# Shaping a minibinder against a TlpA family reductase

The surface covered by this minibinder combined an exposed strand edge, a nonpolar patch of sheet, arginine-bearing helices and several loops. It belonged to a TlpA family protein disulfide reductase from a Marinimicrobia bacterium.

Target sequence: MLDSGPVLIDFWALWCAPCMKAMRHLDDLQEKYRDQGLTVLGINLDTERSRSKVRSYIRSKGYGFTVALDPSQESYRRLNGTAMPFTLLVNSTGKIVYRHSGYMPGDEKILESEIQSIITSQERLQ

Starting binder, 83 residues: MSEAERRILKALMILAFIQYEPPDPDDPDDFFPDQFYLIDPDGDIYELTPETFAEFYRRFASFYSEEEREDFLANFRLSVEEQ

Modelled complex:
């Protein structure tokens, strides 16, 4: 078992207004759980021509997580992404324990509950 | 390597295994053909080249046994397929 904590992956694009709302909540989760092992990675799906706009957006928001650019969108397609935002939570054994397309208010609490479940399970194995 | 860098590398390895065959341990430079650009929280942009990514993979591999890495990735692939 890898001892690295949960990984939260979120797919987003500049044209996706619900993604912007979801990312604020992801930043809150990152701040709350980073010292307990949570890693947050945003995967941007805008085209390569938008790279400077994406950078400017991230700078202006000051979010505490890292963004990777995937203009090919290959990872999104292989994970069967159908709507954005698309959010995955991977536990320390590699299993996807949360997989959600779209954003509705309240989704962030379900996601937080799954993060807490992973962290609690790791503490019991100590 | 910092703990934060290790966690980001783990996330990038998951994405790489979605897109590509598992890395060849005898030729780690043939692991990751696509370029990635990372934007850190300060907005600074970093280019991950195949050479840089192969080095991160070797560092990731040094923290975990081959069995742990293989089990993690097998579970991930099964989780993707169970959708």
């Amino acid at each position: 078992m890898l001892d690295s904590g949960p990984v939260l992956i979120d797919f987003w694009a500049l044209w996706c207004a619900p993604c912007m709302k979801a990312m604020r909540h992801l930043d809150d989760l990152q701040e709350k759980y980073r010292d307990q092992g949570l890693t947050v990675l945003g995967i941007n799906l805008d085209t390569e021509r938008s790279r400077s706009k994406v950078r400017s957006y991230i700078r202006s928001k000051g979010y505490g997580f890292t963004v990777a650019l995937d203009p090919s969108q290959e990872s999104y397609r292989r994970l069967n992404g159908t709507a954005m935002p698309f959010t995955l939570l991977v536990n320390s054994t590699g299993k996807i324990v949360y997989r959600h397309s779209g954003y509705m208010p309240g989704d962030e609490k379900i996601l937080e509950s799954e993060i807490q479940s992973i962290i609690t399970s790791q503490e019991r194995l100590q | 390597m910092s703990e934060a860098e290790r966690r980001i590398l783990k996330a990038l390895m998951i994405l790489a295994f979605i897109q590509y065959e598992p890395p060849d341990p005898d030729d780690p430079d043939d692991f990751f053909p696509d370029q990635f650009y990372l934007i850190d929280p300060d907005g600074d942009i970093y280019e991950l080249t195949p050479e840089t990514f192969a080095e991160f993979y070797r560092r990731f591999a040094s923290f975990y046994s081959e069995e742990e890495r293989e089990d993690f990735l097998a579970n991930f692939r099964l989780s993707v397929e169970e959708q």

The binder's first helix lay across target V7, T39, L41 and L79. Its first strand paired with target V67 and L69, and its third helix followed the target from S92 to R99.

All structures here were computed rather than measured, so read every effect on binding as a prediction. Each design was compared with the parent, meaning the best design up to that point.

## The third helix and nearby positions

S79Y ranked far lower than the starting binder. Binder S79 had rested against target K95 and I96 and hydrogen-bonded to the I96 backbone, whereas the tyrosine version could not be placed reliably. A large ring probably did not fit where a small hydroxyl had reached the main chain.

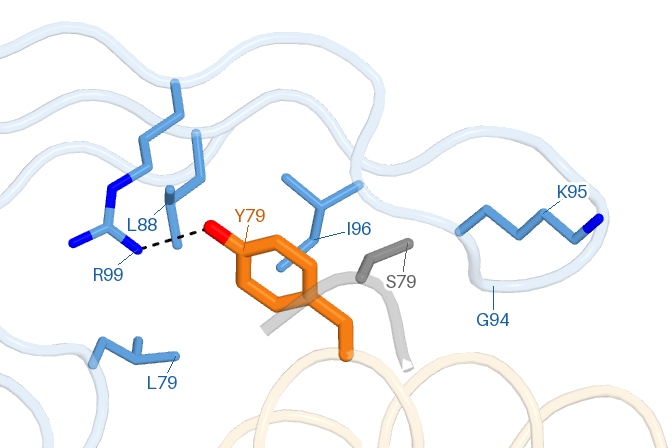
S79Y near target K95, I96 and R99, with the old side chain gray, the new one orange and target residues blue. Each close-up shows one of several predicted models, with close polar atoms joined by dashes; the text goes by what most predictions agree on, which may be fewer bonds.

L15H+F60E+F72Y was predicted to be harmful. Binder F72 had packed against target L2 and the S92–G94 loop, while L15 and F60 only grazed the target. Each swap made a nonpolar side chain more polar, but with no dependable model of the complex, none could be singled out.

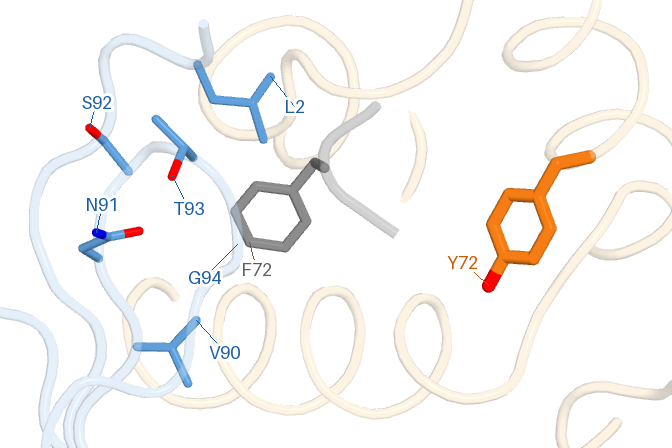
F72Y, laid onto the parent's pose, beside target L2, S92, T93 and G94.

For D42E+I45V+D71F, the predicted effect was strongly negative. The original residues had only brushed target R59, R51 and T93, respectively, and the new binding arrangement was uncertain. Such faint contacts did not explain the drop.

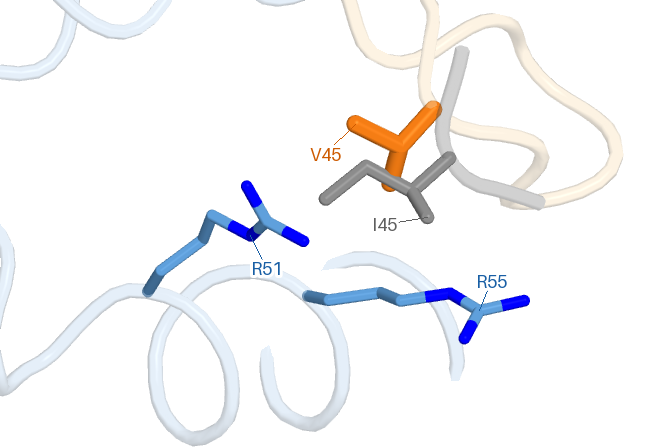
I45V with target R51 and R55.

## The binder's strands and first helix

F36M+I45A+E68A ranked about level with the starting binder, which remained the parent. Binder M36 packed against target D70, where phenylalanine had only skimmed L69, and A45 met target R55. Position 68 lost its faint contact with the target's N-terminus, and binder L15 settled onto target L41. The additional packing brought no net benefit.

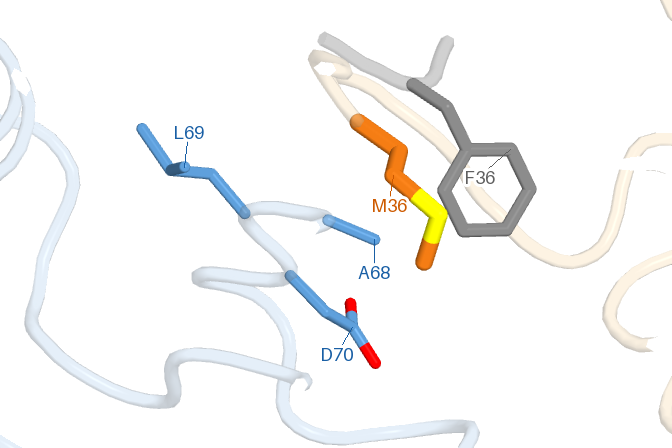
F36M next to target A68, L69 and D70.

R7S+Q19L+I45L ranked higher and became the parent. Binder L19 kept the backbone hydrogen bond to target R78 and added packing against E74 and S75. L45 lay against target R55, where isoleucine had only grazed R51. S7 traded a hydrogen bond to the target R34 backbone for one to T39. The leucines may have helped by covering the carbon-rich portions of polar side chains, though no swap was tested alone.

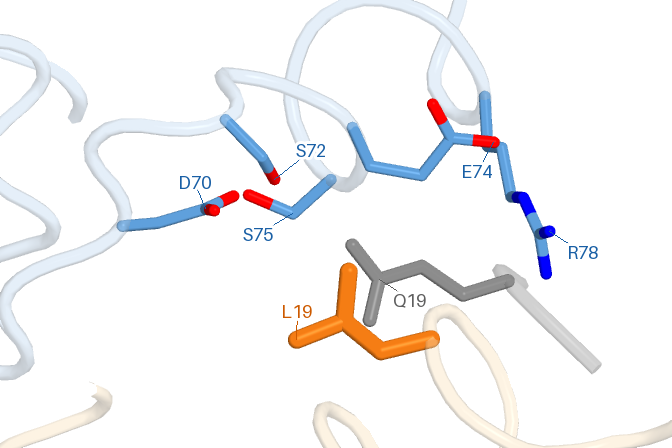
Q19L facing target E74, S75 and R78.

The predicted effect of S7R+Q35N+L78E was positive, and all three swaps were carried forward. The restored binder R7 again hydrogen-bonded to the target R34 backbone and packed against R34 and T39. N35 gave up glutamine's contact with target E48, and position 78 had no lasting contact before or after. Arginine's reach was a plausible contributor, as was placing a charge at a possibly exposed position 78.

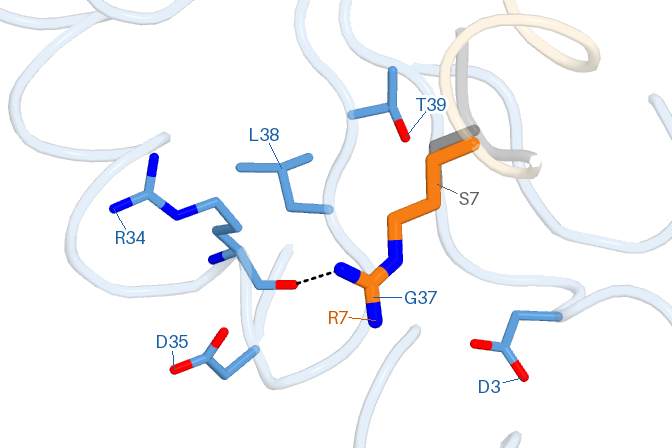
S7R alongside target R34, G37 and T39.

L19S+L38V+P41L ranked lower than this parent. Binder S19 retained the backbone bond to target R78 but lost the packing on E74 and S75. V38 barely reached target T66 and A68, which leucine had covered, while L41 occupied proline's place against target G64 and F65. The shorter side chains at 19 and 38 probably covered too little surface, but the loop swap could also have contributed.

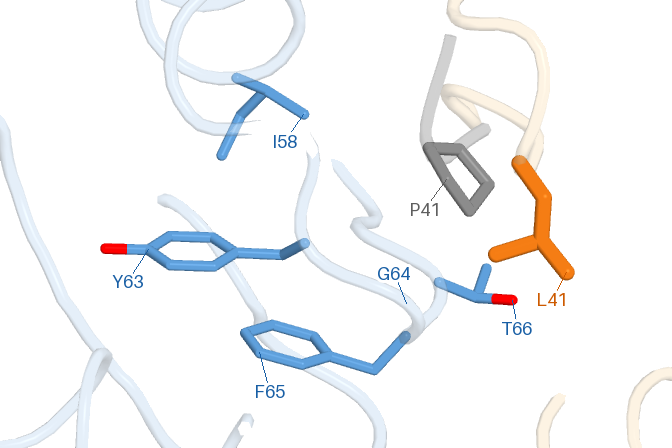
P41L beside target Y63, G64, F65 and T66.

R7M+I14K+F72H was predicted to be very harmful. Binder M7 lost the hydrogen bond to target R34. I14 had nestled among target V7, I9 and V90, of which lysine kept only V7, and H72 no longer packed on target S92. Putting a charge into a nonpolar patch looked costly, although all three sites lost contacts together.

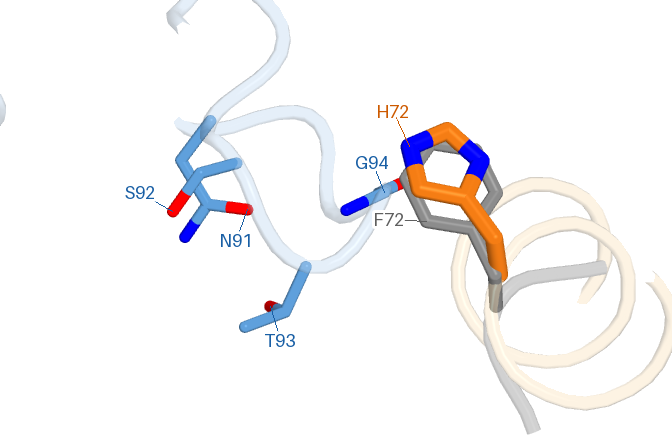
F72H at the target loop from N91 to G94.

## The strand edge and the helix tip

R6Y+I39W+V80L had a negative predicted effect. Binder Y6 gained a hydrogen bond to the target D3 backbone, and L80 added packing on target I96. W39 preserved strand pairing with target V67 and packed against it, but lost isoleucine's contact with L69. Binder L45 also came away from target R55, so the bulky indole may have disturbed its neighbors.

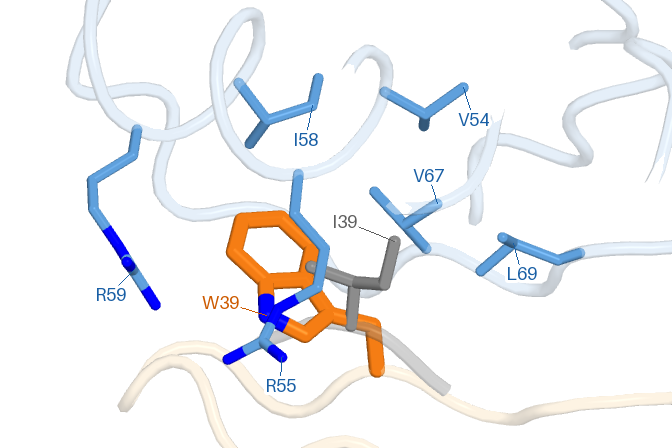
I39W among target R55, I58, V67 and L69.

I39L+D42L+D71E also ranked below the parent. Binder L39 kept isoleucine's contacts and added packing on target V67, L42 retained the backbone bond to target R59, and E71 still only brushed target T93. Binder P41 lost contact with target F65. These small shifts gave no clear explanation, though isoleucine's preference for strands or aspartate's charge near R59 might have mattered.

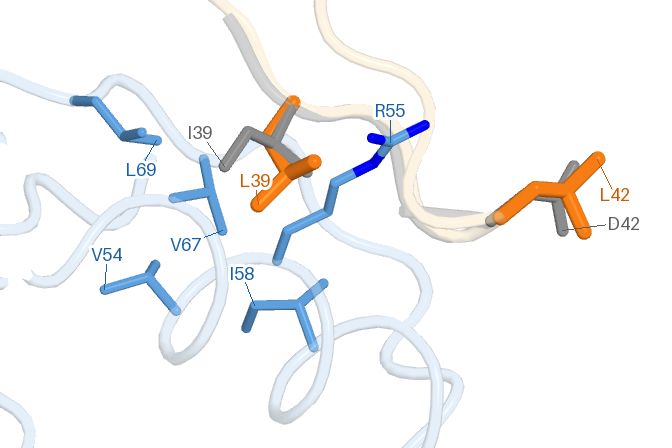
I39L+D42L in close-up, with target R55, I58, V67 and L69.

V80I was predicted to be harmless, with no gain, and the parent stayed unchanged. Isoleucine packed on target L79 as valine had, while the backbone hydrogen bond to target R99 disappeared. This position apparently had room for another methyl group.

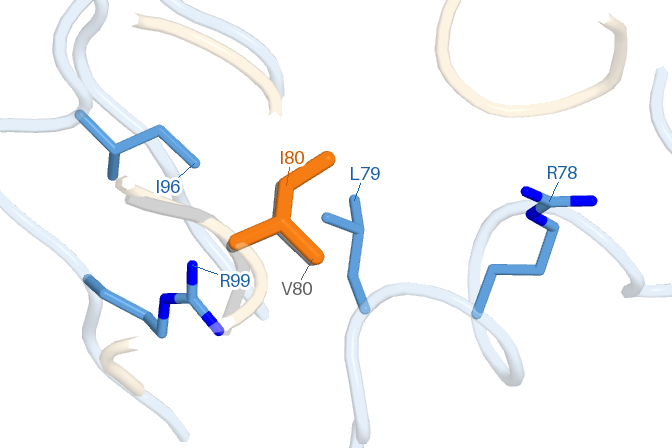
V80I near target L79, I96 and R99.

E3D+N75H+S79A ranked much lower. Binder E3 had made no persistent contact, but N75 and S79 had hydrogen-bonded to the backbones of target T93 and I96. The variant yielded no trustworthy placement. Alanine lacks serine's hydroxyl and histidine differs from asparagine in shape, so losing these bonds was a reasonable suspect. That reading also fit S79Y, whose hydroxyl would sit much farther out.

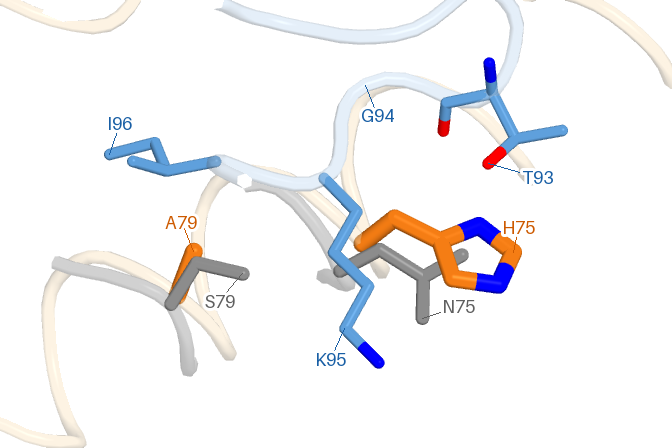
N75H+S79A along target T93, G94, K95 and I96.

## The central patch and its flanking loops

L15F had a strongly positive predicted effect and became the parent. Binder L15 had packed on target L41, whereas phenylalanine reached I43, D70 and S75, and binder L12 took up contact with L41. As a lone swap, it earned the credit. The larger nonpolar ring probably filled space that leucine had left open. The earlier design containing histidine here had ranked lower, albeit with other swaps present.

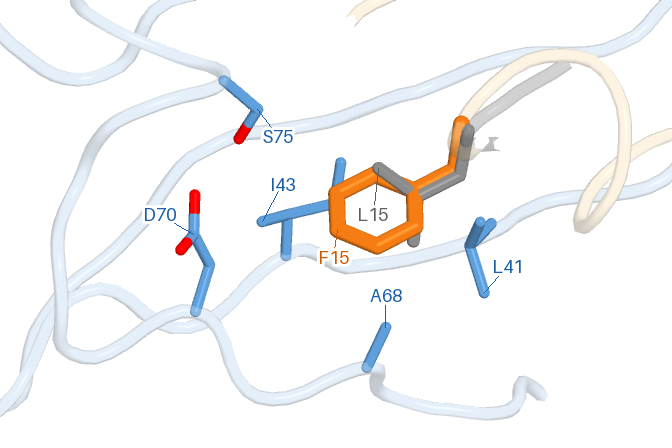
L15F surrounded by target L41, I43, D70 and S75.

L38A+Y64F+F72L was predicted to be strongly harmful. Binder A38 scarcely touched target T66 and A68, L72 lost target S92, and F64 kept tyrosine's contact with target L2. Farther away, binder L12 and I14 lost target L41 and V90, respectively, and binder D42 lost its bond to target R59. Trimming side chains on both flanks may have loosened the whole interface.

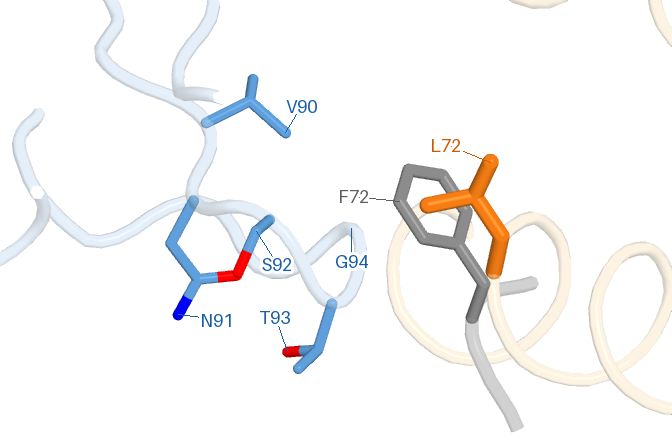
F72L beside target V90, S92, T93 and G94.

F36V ranked lower than the parent. Binder F36 had packed on target A68, but valine only grazed L69. Contacts appeared between binder N35 and target E48 and between binder I39 and target V54, while binder L12 lost target L41 and binder V80 lost its bond to target R99. Valine was probably too short, which fit the longer methionine being tolerated in an earlier combination.

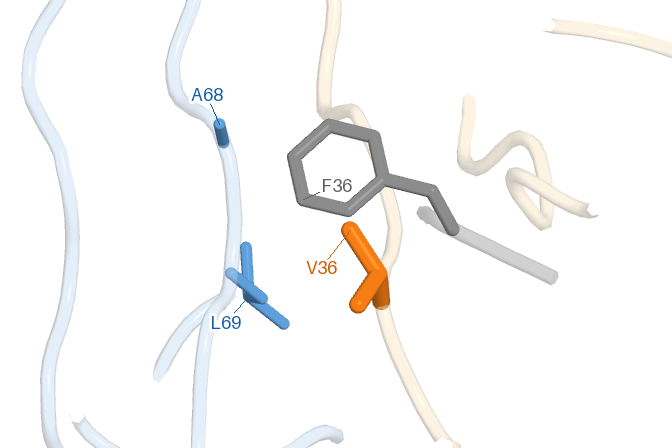
F36V with target A68 and L69.

P41L on its own ranked far lower. Leucine still packed against target G64 and F65, and binder D44 even gained a salt bridge to target R55. However, binder L12 and I14 lost target L41 and I9, respectively, and binder L19 lost its backbone bond to target R78. Proline's rigid ring may have held the loop in a shape that seated the rest of the binder. The earlier design containing this swap had also ranked lower.

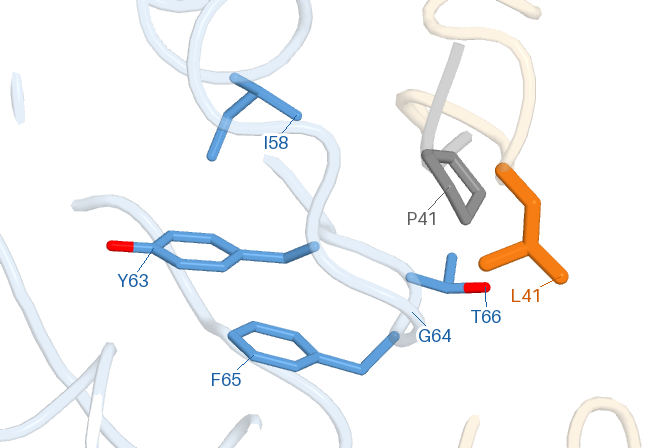
P41L against target I58, G64, F65 and T66.

## What the surface favored

The best design carried L15F+Q19L+Q35N+I45L+L78E, with arginine restored at position 7. It ranked far higher than the starting binder, and its interface was predicted with confidence.

Final binder: MSEAERRILKALMIFAFILYEPPDPDDPDDFFPDNFYLIDPDGDLYELTPETFAEFYRRFASFYSEEEREDFLANFRESVEEQ

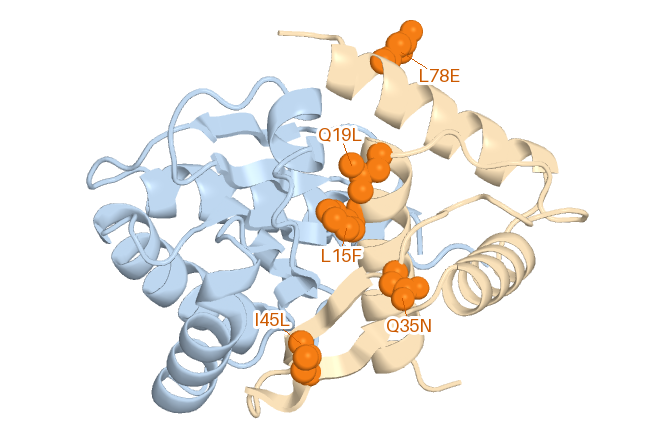
The final complex, with the target pale blue, the binder pale orange and side chains that differ from the start shown as orange spheres.

The predictions favored a nonpolar face on the binder's first helix: I14 against target V7, I9 and V90, F15 reaching target I43, and L19 over target E74 and S75. At the rim, binder R7 supplied a long hydrogen-bond donor for the target R34 backbone.

Along the target's strand edge, they favored backbone pairing through binder Y37 and I39, supported by substantial side chains at F36 and L38, proline at 41 and leucine at 45. On the third helix, the preferred pattern was binder F72 and F76 for packing, with compact, polar N75 and S79 bonding to the target backbone. Position 80 accepted valine or isoleucine.

The clearest swaps to avoid, each predicted to be harmful alone, were S79Y, F36V and P41L. Combined swaps gave less specific evidence against a charge at binder position 14, shorter side chains at 19 or 38, and replacing I39 or F72. Overall, the models favored filling the central patch while preserving the loop shape and backbone hydrogen bonds around it.